# Side Chain by Side Chain: A Minibinder for a DUF779 Protein

The target is a DUF779 domain-containing protein: MMVDKVTATEATLELIEFLKKKHGNELMFHQSGGCCDNSAANCYLSGELTIGPGDEYLGAIGGCPFYMSKSQYEYWKHTQLIIDVIDGHGGTFSLEGPEGKAFHTRSRVFTDEELAELSSAKN

The starting minibinder is: QLYSLKEQREIIEIMMEAFKDDREMYRALKEFYDEFLRYEGSAEEFQRKHSNIFRYYRYWRELNQ

All structures and binding outcomes described here are computed rather than measured.

## Helix 4 and the target's loop

Our calculations indicate that Y56M, on the binder's helix 4, disfavors complex formation. The original Tyr56 rests against the target's Phe93, Ser94 and Pro98, where a loop leads into a helix. With methionine, the binder cannot be placed reliably on the target. A flexible chain may be a poor substitute for a broad, rigid ring, and the starting sequence remains the working design.

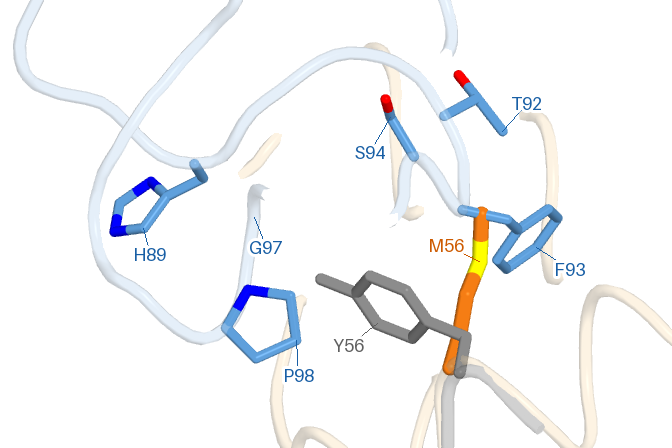
Y56M overlaid on the earlier design's pose, with the old side chain in gray, the new one in orange and target residues, including Phe93, Ser94 and Pro98, in blue. These views use one predicted model apiece and draw its polar contacts as dashes; some don't hold up in repeat predictions, and the text doesn't count them.

With Y56L, the binder is predicted to hold the target less firmly. Again, no dependable arrangement of the complex emerges. Leucine is hydrophobic, but it is shorter than tyrosine and has neither ring nor hydroxyl, which suggests that greasiness alone is not enough here. Tyr56 stays.

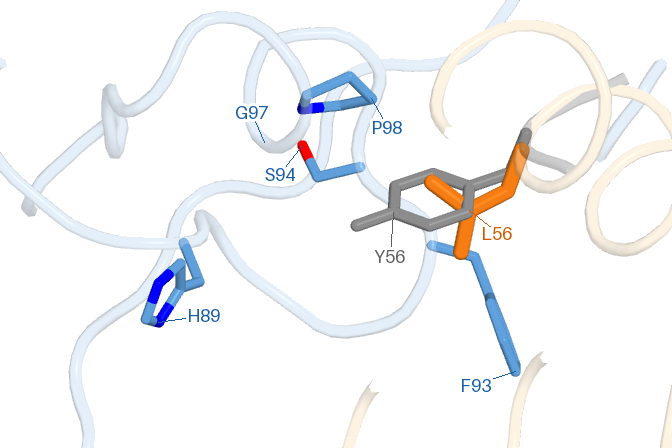
Y56L overlaid on the earlier design's pose, beside the target's Phe93, Ser94 and Pro98.

What L63A does to predicted binding is essentially nothing. Near the end of helix 4, the binder's Leu63 touches the target's Pro98 and Glu99, while alanine reaches only Pro98. Elsewhere, binder Tyr59 picks up target Leu95, and binder Asn52 lets go of target Tyr44. Leucine's extra reach seems to matter little, but with nothing gained, the working design keeps it.

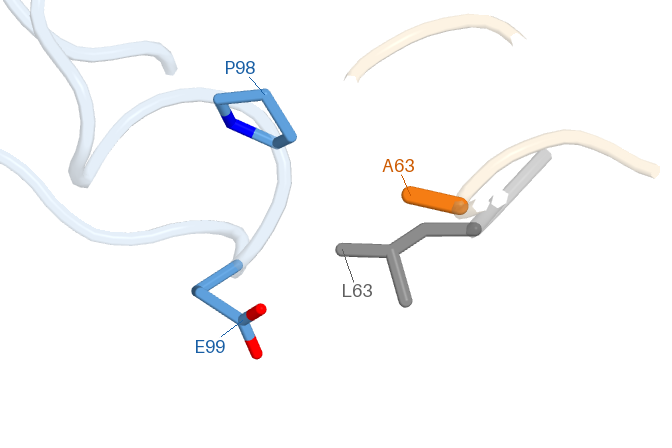
L63A beside the target's Pro98 and Glu99.

## Helix 2 facing the target's Phe93

Next is L29V, on helix 2, and modelled binding holds. Both leucine and valine lie against the target's Phe93, so the smaller hydrocarbon side chain apparently covers the ring well enough. The replacement is not carried forward.

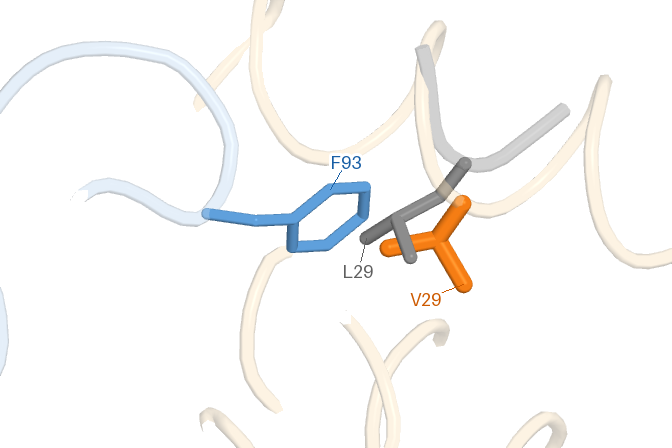
L29V beside the target's Phe93.

## Along the face of helix 4

For the Y59D variant, predicted affinity improves. The binder's Tyr59 touches the target's Lys22, His23, Pro98 and Glu99, with a hydrogen bond to Glu99. Aspartate keeps only the Pro98 contact, but other parts of the binder engage: Met15 meets target Phe93, while Tyr56 reaches target Gly97 and hydrogen-bonds to the backbone of target His89.

The smaller residue may let the binder settle more comfortably, and its negative charge may suit the nearby Lys22. Y59D enters the working design.

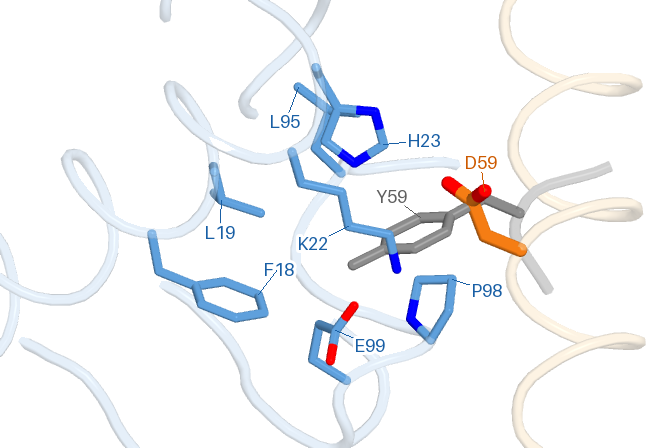
Y59D among target residues including Lys22, His23, Pro98 and Glu99.

The calculations indicate that N52A strongly favors complex formation. In the working design, Asn52 on helix 4 lies against the target's Glu48 and Phe93, whereas alanine meets Tyr44 and Glu48. Burying an amide is costly unless hydrogen bonds replace those it made with water, so a small methyl group plausibly fits this spot more cheaply. Ala52 is carried forward.

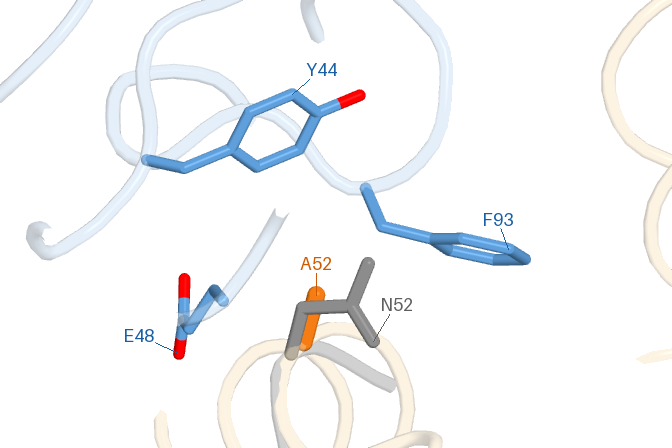
N52A with the target's Tyr44, Glu48 and Phe93.

With Y56Q, the binder is expected to hold the target far less firmly. The binder's Tyr56 now spans target Phe93, Ser94, Gly97 and Pro98 and bonds to the backbone of His89. Glutamine leaves the binder's placement uncertain. It can form hydrogen bonds, but like methionine and leucine it lacks the ring, so tyrosine's pairing of a flat surface with a polar tip is probably what counts. Tyr56 is retained.

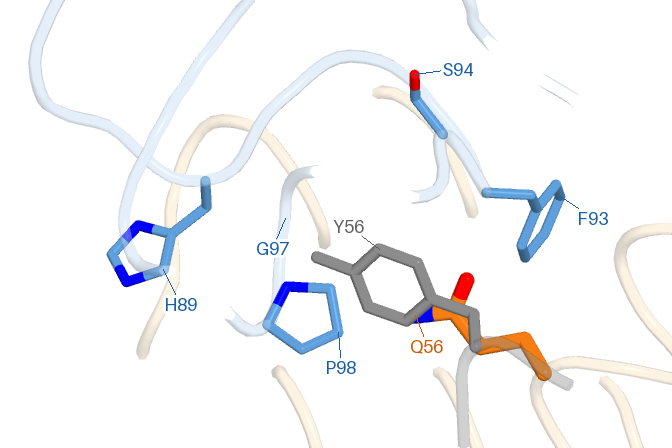
Y56Q with the target's His89, Phe93, Ser94, Gly97 and Pro98.

Tried on the updated working design, L63A does essentially nothing to computed binding. Leucine contacts the target's Pro98 and Glu99, while alanine only grazes Pro98. Seeing the same result in two backgrounds suggests that this end of the helix bears little load. Leu63 is left in place.

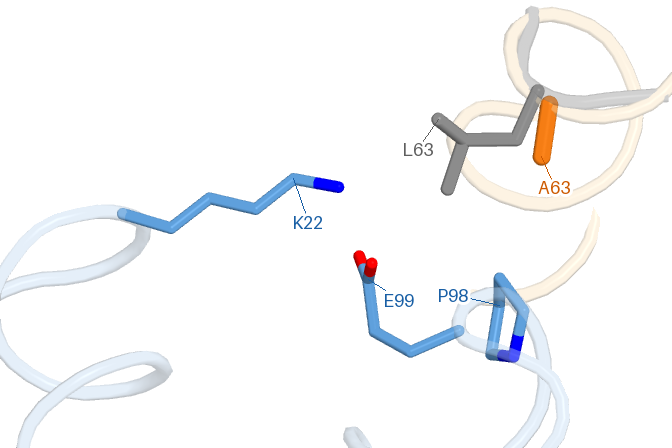
L63A near the target's Lys22, Pro98 and Glu99.

## Around the target's Phe93 ring

The next replacement is F32I, and predicted binding improves. Phe32, on the binder's helix 2, makes no consistent contact with the target, but isoleucine meets target Phe93. The binder's Met25 also gains a contact with target Thr92. Although smaller, the branched side chain may be better shaped to let helix 2 close around the ring. Ile32 joins the working design.

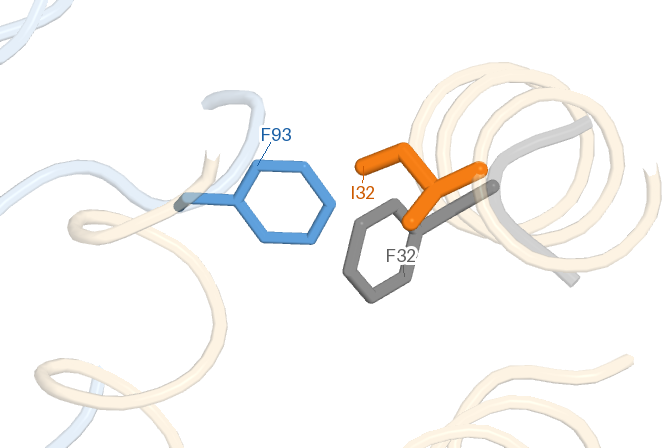
F32I beside the target's Phe93.

For the I53M variant, computed affinity improves. Both residues reach from helix 4 to the target's Phe93, so the contacts alone do not explain the gain. One possibility is that unbranched, flexible methionine molds itself to the ring more easily, and it is also generally more at home in a helix. Met53 is kept.

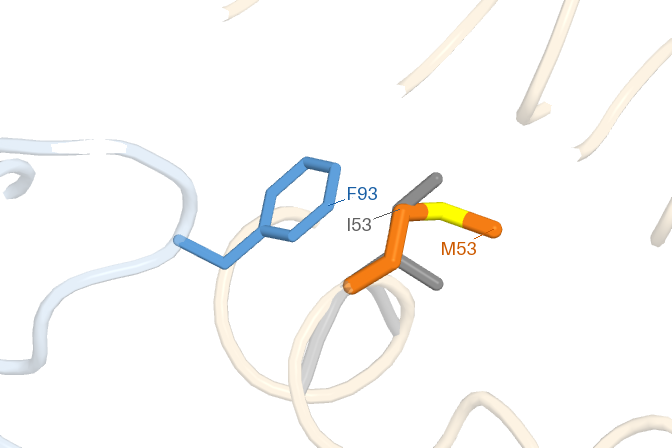
I53M beside the target's Phe93.

## The end of helix 4

Our calculations indicate that D59S disfavors complex formation. Serine touches the target's Pro98 just as aspartate does, but the binder's Phe19 and Asp22 lose their hold on target His89, including Asp22's hydrogen bond. Since serine is also small, size seems to be only part of aspartate's advantage, and charge may supply the rest. Asp59 stays.

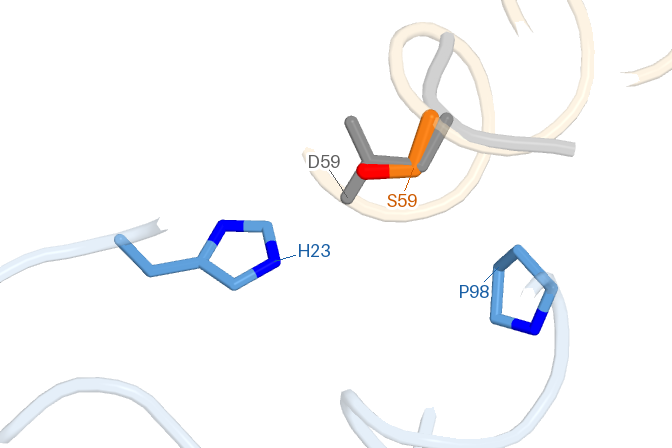
D59S with the target's His23 and Pro98.

With L63M, the binder is predicted to hold the target about as firmly. Methionine takes over leucine's contact with the target's Pro98 and adds nothing new. Together with the alanine variants, this points to a tolerant position, and the working design is unchanged.

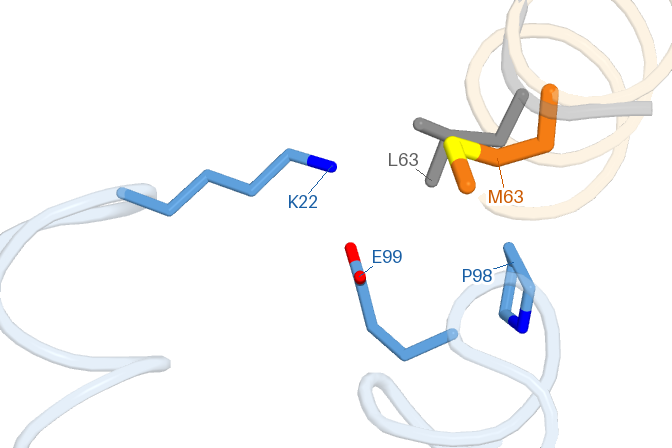
L63M near the target's Lys22, Pro98 and Glu99.

## Near the target's His89 and Lys22

What F19S does to modelled binding is reduce it sharply. Phe19, on the binder's helix 1, leans on the target's His89, while serine finds no lasting partner. Binder Asp22 also loses its packing and hydrogen bond with His89, and binder Tyr56 loses its bond to that residue's backbone. The phenyl ring may hold the histidine where these polar groups can reach it. Phe19 remains.

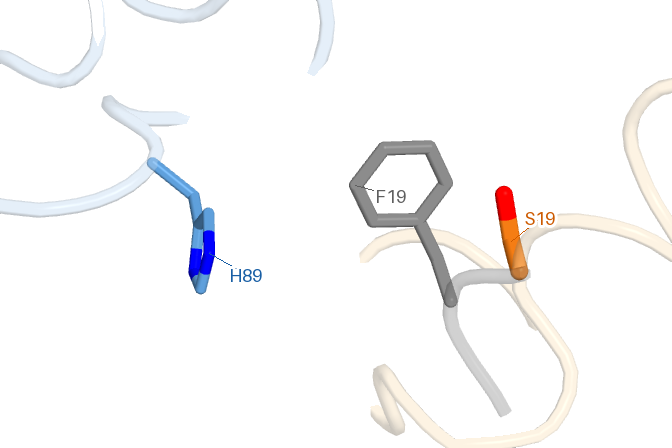
F19S beside the target's His89.

Turning to D59K, predicted binding worsens greatly. Lysine still touches the target's Pro98, but it brings a positive charge close to target Lys22, and binder Asp22 again parts from target His89. Repulsion is a likely contributor, consistent with negative aspartate outranking neutral serine and tyrosine while lysine suffers a large setback. The working design keeps Asp59.

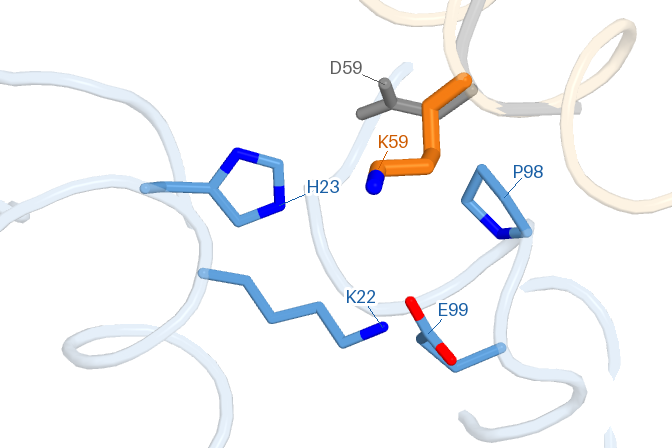
D59K with the target's Lys22, His23, Pro98 and Glu99.

## From the target's Phe93 to its Glu48

For the L29K variant, expected affinity declines steeply. Lysine still lies against the target's Phe93, as leucine does, but the binder's Met25 loses its contact with that ring. Because valine was tolerated at position 29 earlier, the likely problem is a charged group intruding on a hydrophobic cluster. Leu29 is retained.

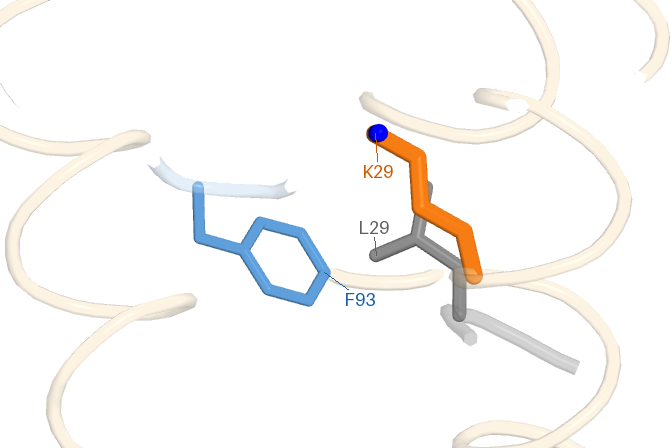
L29K beside the target's Phe93.

The calculations indicate that R55T strongly disfavors complex formation. From helix 4, the binder's Arg55 forms a salt bridge with target Glu48, hydrogen-bonds to the backbone of Phe93 and rests against Leu95. Threonine manages only a hydrogen bond to Glu48.

Binder Ser51 now touches target Glu48 and binder Asp59 bonds to target His23, but the binder's Phe19, Asp22 and Tyr56 each lose an interaction with target His89. A short, neutral residue apparently cannot tie Glu48 and the Phe93 loop together, and Arg55 stays.

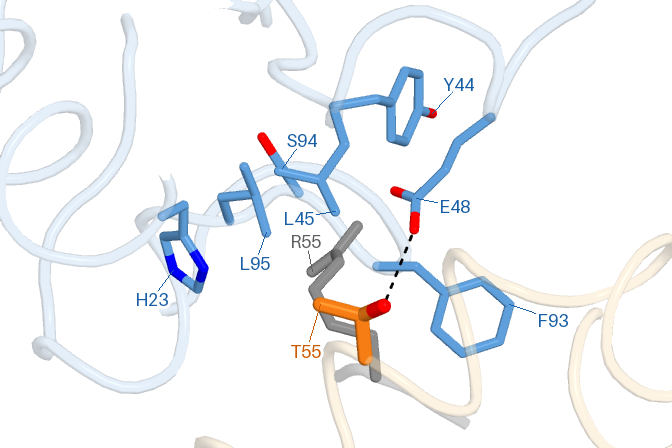
R55T among target residues including His23, Glu48, Phe93 and Leu95.

With A52N, which restores the starting residue, the binder is predicted to hold the target less firmly. Asparagine keeps alanine's contacts with the target's Tyr44 and Glu48 and even adds Phe93. Touching more is not necessarily fitting better: the amide may crowd the site or pay a price for leaving water. Ala52 remains.

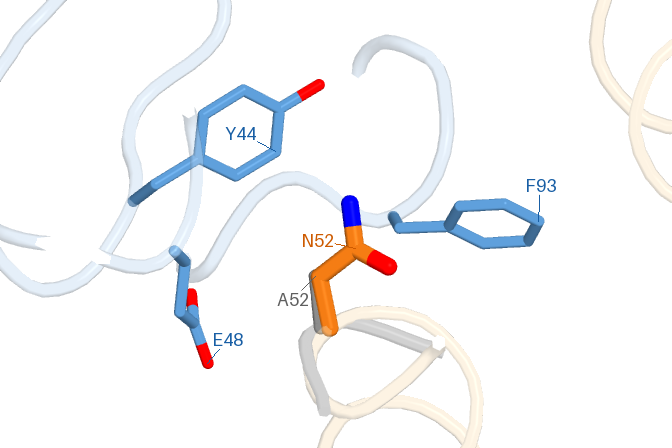
A52N with the target's Tyr44, Glu48 and Phe93.

Relative to the working design, R55Q greatly reduces computed binding. Glutamine touches the target's Leu45 but gives up arginine's links to Glu48, Phe93 and Leu95. As with threonine, binder Ser51 meets target Glu48 while the same interactions around target His89 disappear. A longer polar side chain is therefore no remedy, which suggests a need for arginine's charge, reach or both. Arg55 is kept.

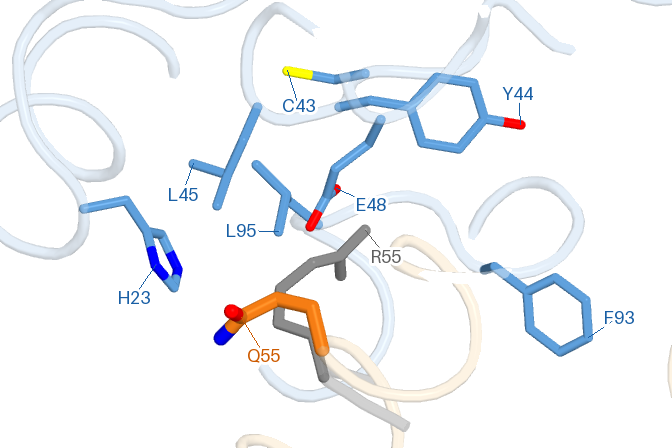
R55Q among target residues including Leu45, Glu48, Phe93 and Leu95.

## What this target wants from a binder

The best design overall carries F32I, N52A, I53M and Y59D. It ranks far above the start in predicted binding, and its interface is modelled with confidence.

Its sequence is: QLYSLKEQREIIEIMMEAFKDDREMYRALKEIYDEFLRYEGSAEEFQRKHSAMFRYYRDWRELNQ

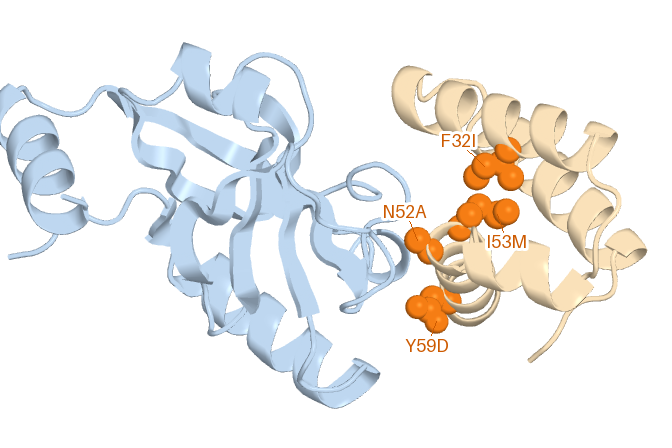
The whole final complex, with the target in pale blue, the binder in pale orange and the side chains that differ from the start as orange spheres.

The predictions favor a hydrophobic cradle for the target's Phe93, built from the binder's Met25, Ala28, Leu29, Ile32 and Met53. Shape appears to matter within it: isoleucine is preferred to phenylalanine at 32 and methionine to isoleucine at 53, while 29 accepts valine but not lysine.

On helix 4, they favor Arg55 to link the target's Glu48 with its Phe93 backbone, and Tyr56 to cover the stretch from target Phe93 to Pro98 while bonding to the His89 backbone. That histidine is also met by the binder's aromatic Phe19 and hydrogen-bonding Asp22. Binder position 52 does better with a small, nonpolar alanine and position 59 with a short, negative aspartate, whereas 63 takes leucine, alanine or methionine about equally well.

The replacements to avoid, according to the predictions, are those that remove the ring at binder position 19 or 56, trade Arg55 for a shorter neutral residue, push a charge into the hydrophobic cradle, or set a positive side chain beside the target's Lys22.